The starting design was an 85-residue helical minibinder that sat against a bacterial nucleoid-associated protein, mainly by way of its first and third helices.

Target sequence: MFGKVGELKKMYDKYKTLQNVLKNLVIRGKEGKFTDAEGNEGDAVVIDISGEMKLRDLKINDTNLLNPAKKEQLEALITTCFQKAQNKAQEIAAEKTKEVLGFDPSNIGNMLGGGGIPGMS

Starting binder sequence: SKEEIRELFRLAGEPALIFNEEFPQFRRPFNKERVAEILRELRKDEDVEKVQLHLLELGMLATDEEAFREVVREEMEKALEEYEN

Every structure and effect described here came from computational prediction, and none was measured.

Binder helix 1 ran along target Leu8, Tyr12, Tyr15 and Gln19, and the following loop reached target Pro105 and Ile108. Helix 3 covered a hydrophobic surface that included target Met11, Phe103, Met111 and Leu112. Near the end of helix 2, the backbone of binder Leu42, Arg43 and Asp45 hydrogen-bonded to target Lys4.

The first candidate, K44L, replaced a helix 2 lysine that only grazed target Lys4. Predicted binding after K44L was far weaker, and the start remained the working design. The variant could not be placed reliably on the target. Changing this residue may have disturbed the neighbouring backbone that held target Lys4.

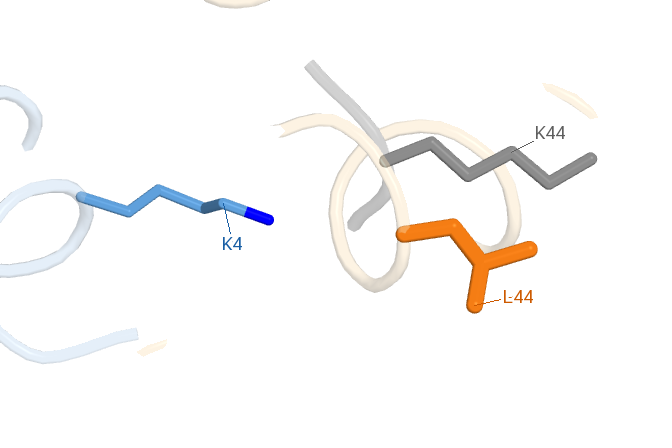
K44L is shown beside target Lys4, with the old side chain gray, the new one orange and the target blue. Each close-up shows one of several predicted models, with close polar atoms joined by dashes; the text follows the consensus of the predictions, so the two can differ.

L56F enlarged a helix 3 leucine that rested on target Phe103. With L56F in place, modelled binding fell, and the leucine stayed. No dependable pose emerged, but a rigid aromatic ring may have been too bulky for the site.

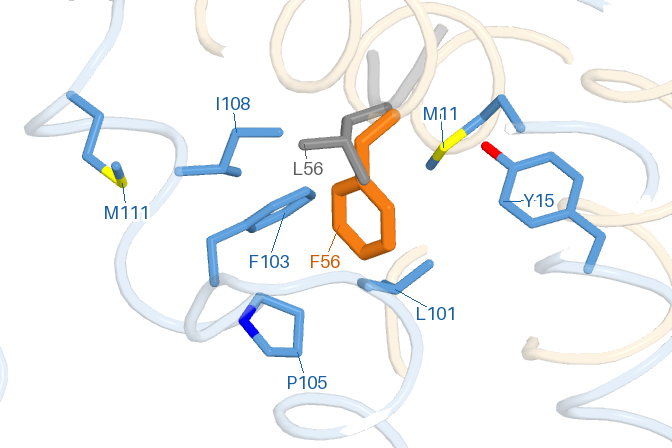
L56F is shown with target residues including Tyr15, Phe103 and Ile108.

R34Y changed a helix 2 arginine that had no consistent contact with the target. Adding it was predicted to make binding far weaker, and it was dropped. The complex had no well-defined arrangement, and the contacts did not explain the loss.

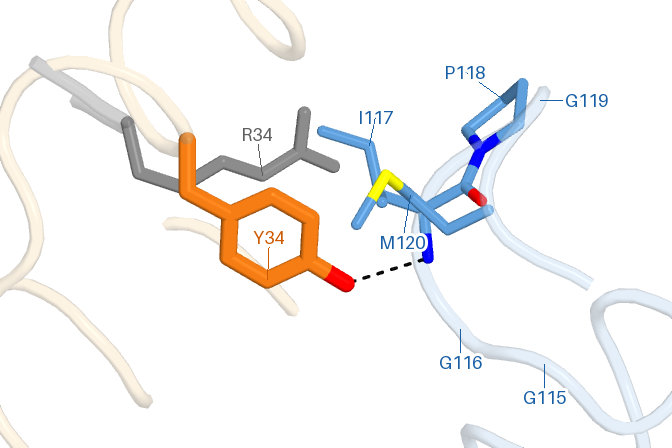
R34Y is shown with the target stretch from Gly115 to Met120.

In helix 1, binder Leu8 lay against target Lys4 and Leu8. The binder was changed by L8F, and what followed was a predicted enhancement of binding, so this candidate became the working design. The phenylalanine kept both partners and added target Met1 and Val5, while binder Glu22 gained a hydrogen bond to target Gln19. The larger ring probably buried more of the target's nonpolar N-terminal surface.

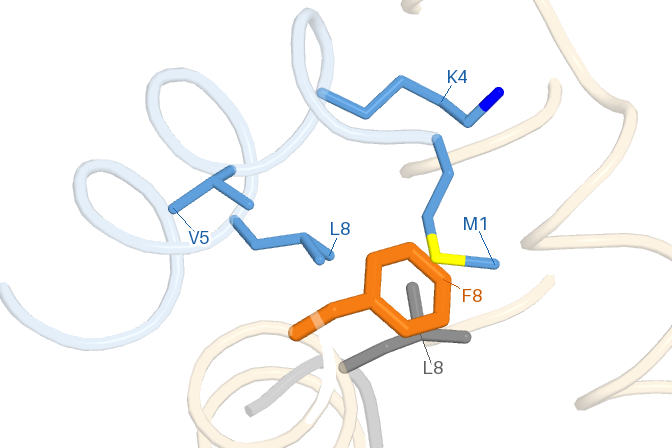
L8F is shown among target Met1, Lys4, Val5 and Leu8.

L56I exchanged the binder leucine on target Phe103 for its isomer. The binder bearing L56I was predicted to engage the target more tightly than the working design did, and the mutation was carried forward with L8F. Isoleucine touched both Phe103 and Ile108 of the target, and binder Met60 also reached that Ile108. Branching nearer the backbone seemed to fit this patch better than added bulk had.

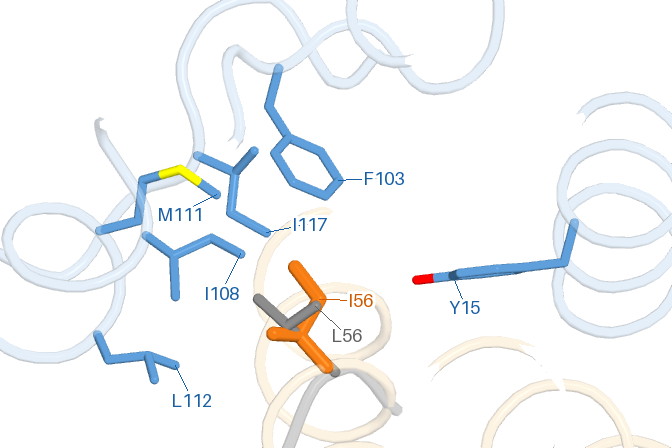
L56I is shown with target residues including Phe103, Ile108 and Met111.

L55K put a lysine in helix 3 where leucine had met target Leu8 and Met11. The takeaway was that computed binding deteriorated sharply, and the mutation was set aside. No reliable binding geometry was found. A likely cause was the cost of burying a charge against hydrophobic side chains.

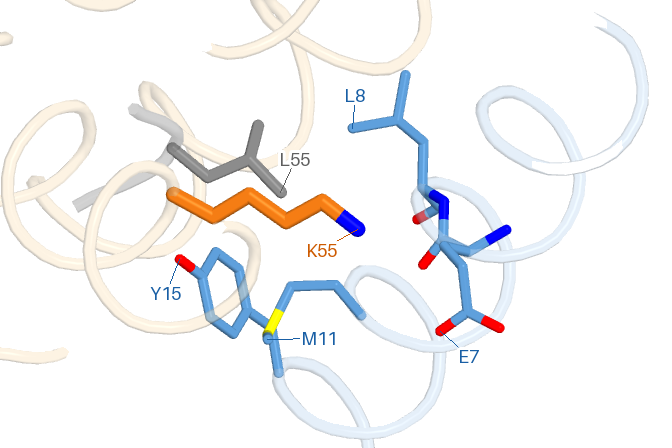
L55K is shown with target Glu7, Leu8, Met11 and Tyr15.

E46W altered the binder loop before helix 3, where the glutamate brushed target Lys4. Expected binding after E46W was much weaker, so the glutamate was kept. The variant's placement was uncertain. It may have lost a helpful attraction to the lysine, or the indole may have disrupted the turn around it.

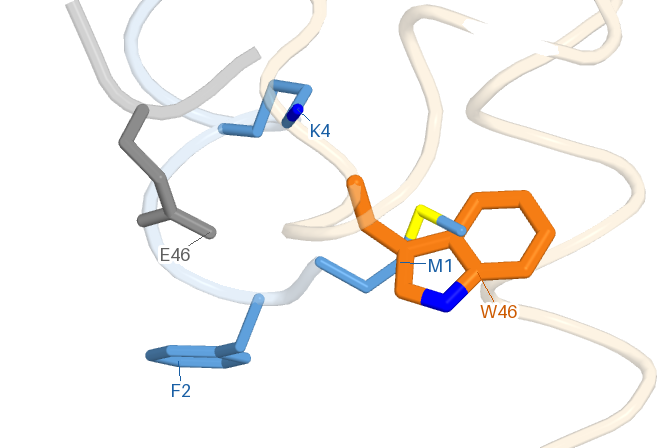
E46W is shown laid onto the earlier design's pose, near target Met1, Phe2 and Lys4.

L53I reshaped a helix 3 leucine that touched target Met111 and Gly116 in the working design. With L53I in place, predicted binding stayed about level, and the mutation was not adopted. Isoleucine made only light contact with target Met111 and Leu112. Elsewhere, binder Glu4 lost target Phe2 and binder Ile18 lost target Tyr12. Exact shape apparently mattered little here when the side chain stayed hydrophobic.

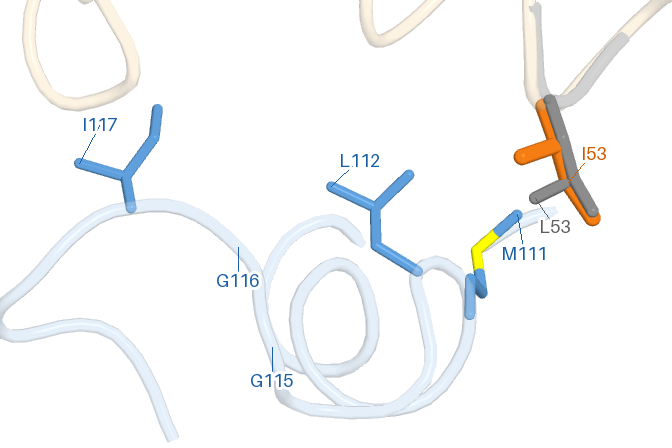
L53I is shown with target residues including Met111, Leu112 and Gly116.

F26L trimmed the binder loop residue that lay over target Pro105 and Ile108. Adding it was expected to make binding little different, and the working design stood. Leucine kept the proline contact but no longer reached the isoleucine, which suggested that the ring's extra reach contributed little.

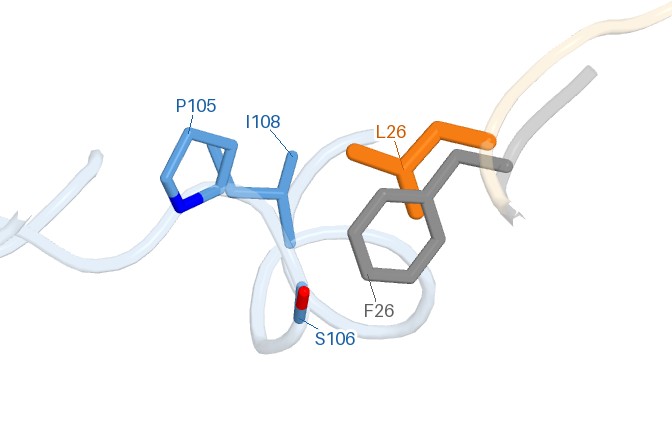
F26L is shown beside target Pro105, Ser106 and Ile108.

Binder Ile18, in helix 1, was nestled among target Tyr12, Tyr15, Lys16 and Gln19. It was changed by I18L, and a large predicted impairment followed, so isoleucine remained. The variant had no trustworthy pose. Since the two residues share size and hydrophobicity, the site probably depended on shape.

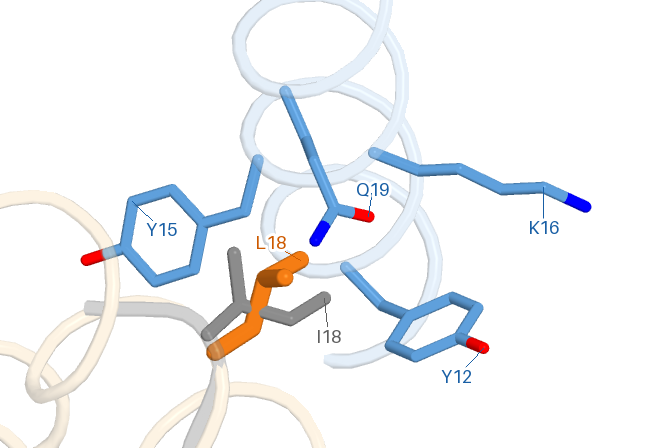
I18L is shown among target Tyr12, Tyr15, Lys16 and Gln19.

I56E introduced an acid where binder Ile56 contacted target Phe103 and Ile108. The binder bearing I56E engaged the target less tightly in the prediction than the working design did, and was not kept. Glutamate still met the phenylalanine but lost the isoleucine. Its carboxylate was presumably a poor match for this nonpolar patch.

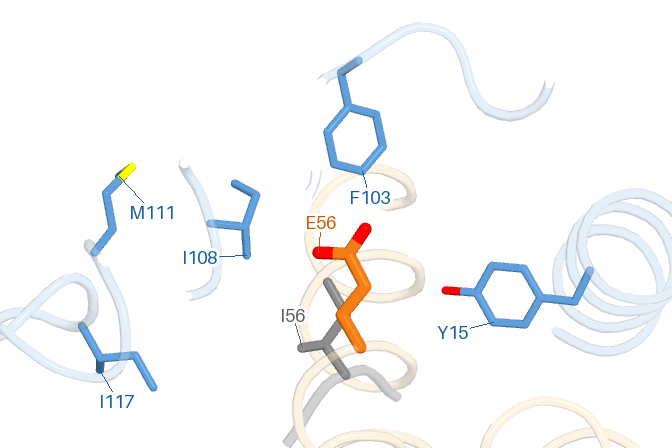
I56E is shown with target residues including Tyr15, Phe103 and Ile108.

E22L removed a helix 1 glutamate that hydrogen-bonded to target Gln19 but also sat against the like-charged target Glu52. The takeaway was that modelled binding held roughly steady, leaving the working design unchanged. Leucine settled against target Leu18 and Gln19. New packing and relief of repulsion may have offset the lost hydrogen bond.

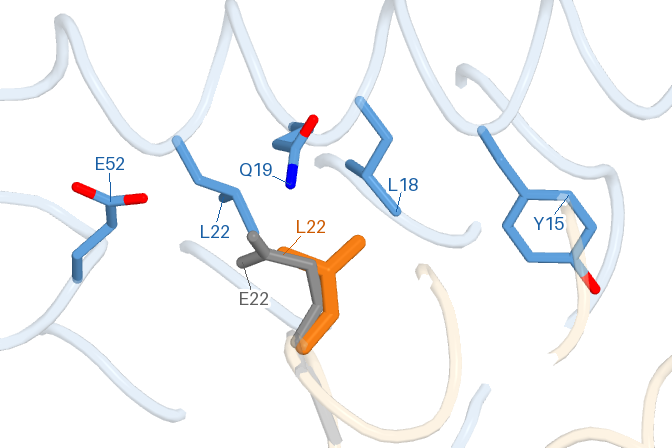
E22L is shown with target residues including Leu18, Gln19 and Glu52.

F26S put a small polar residue in place of the binder ring on target Pro105 and Ile108. Predicted binding after F26S was about the same, and phenylalanine was retained. Serine only skimmed target Ile108, while binder Gln52 picked up target Ile117. Together with F26L, this suggested that the position carried little of the interface.

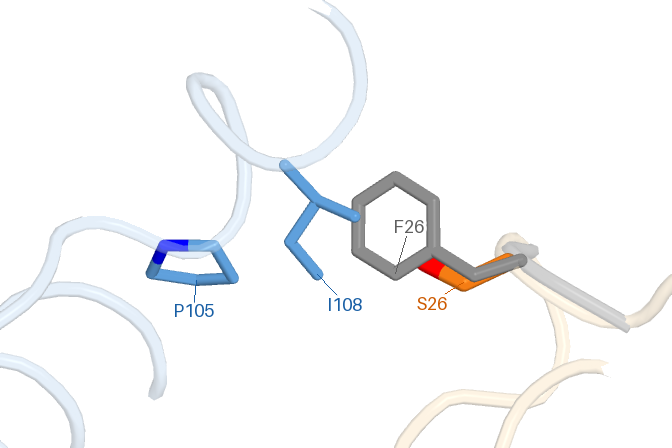
F26S is shown beside target Pro105 and Ile108.

I18R brought a long, charged side chain to the binder position surrounded by target Tyr12, Tyr15, Lys16 and Gln19. With I18R in place, computed binding fell steeply, and the mutation was discarded. No clear pose resulted. Arginine plausibly fitted the site poorly and may also have been repelled by target Lys16.

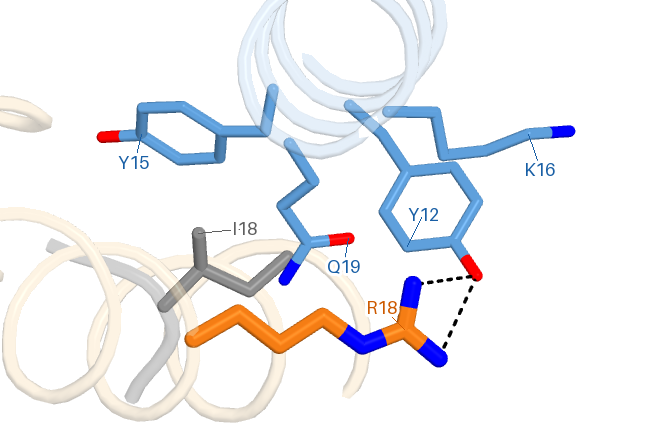
I18R is shown among target Tyr12, Tyr15, Lys16 and Gln19.

Q52A shortened a helix 3 glutamine that leaned on target Met11. Adding it was predicted to make binding far weaker, so glutamine stayed. The variant's position on the target was unresolved, but a methyl group may have left too much space unfilled, and it offered no side-chain hydrogen bonding.

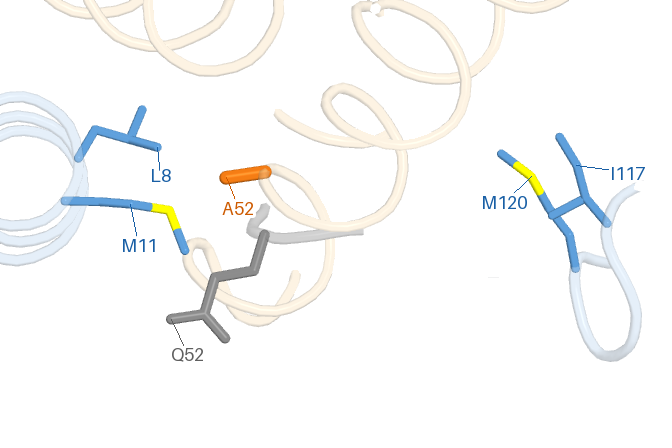
Q52A is shown with target Leu8, Met11, Ile117 and Met120.

The binder was next changed by L53K, at the leucine touching target Met111 and Gly116. What followed was a severe impairment of predicted binding, and the leucine was kept. Lysine gave up both partners and lay against target Leu112. Given the tolerance for isoleucine, a charge on this hydrophobic surface was the likely problem.

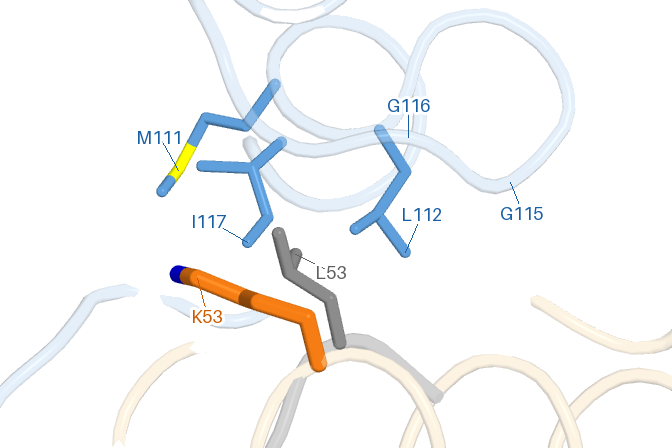
L53K is shown with target residues including Met111, Leu112 and Gly116.

P15I replaced a proline within binder helix 1 that contacted target Tyr12 and Tyr15. The binder bearing P15I was predicted to engage the target more tightly than the working design did, and took its place. Isoleucine held both tyrosines and extended to target Leu8 and Met11, although binder Gln52 and Leu55 lost contact with that methionine. Fuller hydrophobic packing probably helped, as might restoring a backbone hydrogen-bond donor to the helix.

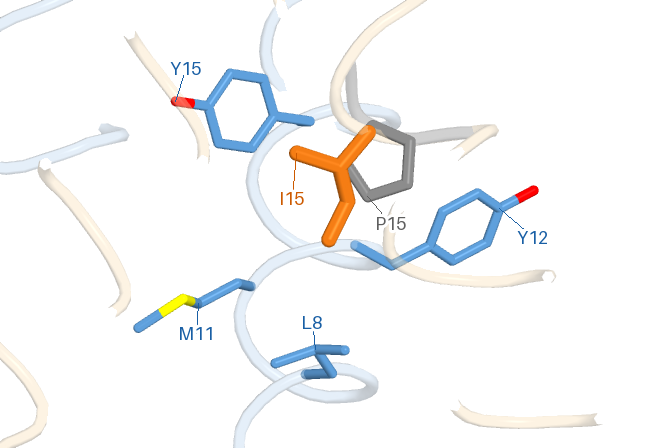
P15I is shown among target Leu8, Met11, Tyr12 and Tyr15.

I18L was tried again, now with binder Ile15 a turn away and Ile18 still touching target Tyr12, Tyr15, Lys16 and Gln19. The takeaway was that expected binding deteriorated, and the mutation was left out. This time a pose was available, in which leucine kept the tyrosines and the lysine but lost target Gln19. Binder Glu4 gained target Met1 and binder Phe23 gained target Leu101, apparently without making up the difference. Both attempts pointed to a preference for isoleucine's shape.

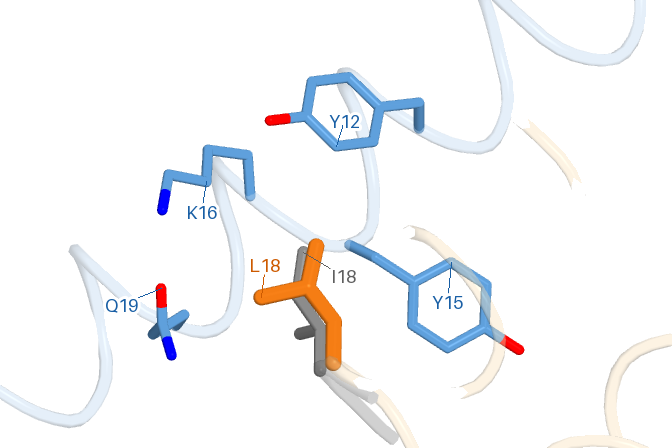
I18L is shown with target Tyr12, Tyr15, Lys16 and Gln19.

The best design of the series combined L8F, P15I and L56I. Its predicted binding was far better than that of the start, and its interface was modelled with confidence.

Final binder sequence: SKEEIREFFRLAGEIALIFNEEFPQFRRPFNKERVAEILRELRKDEDVEKVQLHLIELGMLATDEEAFREVVREEMEKALEEYEN

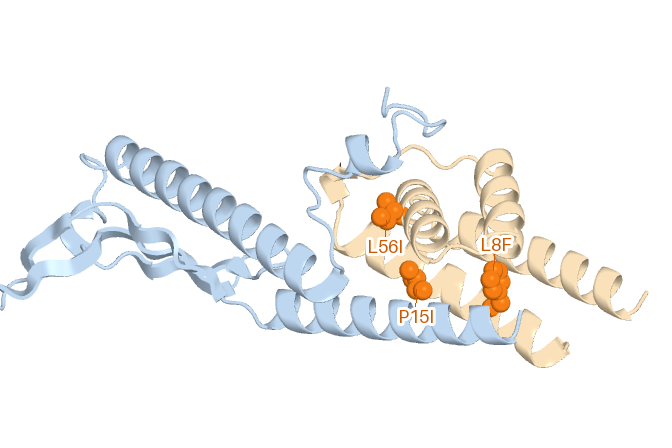
The whole final complex is shown with the target pale blue, the binder pale orange and the side chains changed by L8F, P15I and L56I as orange spheres.

Overall, the predictions favored closely fitted hydrophobic side chains on two target surfaces. Along the target's N-terminal helix, they favored binder Phe8 by target Met1, Lys4 and Leu8, binder Ile15 among target Leu8, Met11, Tyr12 and Tyr15, and binder Ile18 spanning those tyrosines and target Gln19. On the C-terminal patch, they favored binder Ile56 against target Phe103 and Ile108, with leucine or isoleucine at binder position 53 by target Met111. They also preferred glutamine to alanine at binder position 52, which in the final design hydrogen-bonded to the backbone of target Leu101. There was more freedom at binder position 22, which accepted leucine, and position 26, which accepted leucine or serine.

The predictions argued against the charged residues tried at binder positions 18, 53, 55 and 56, against leucine at 18 and against phenylalanine at 56. They also favored keeping binder Lys44 and Glu46, beside the backbone that held target Lys4, as well as binder Arg34. These residues made little or no direct contact, yet the more hydrophobic replacement tried for each carried a large predicted cost.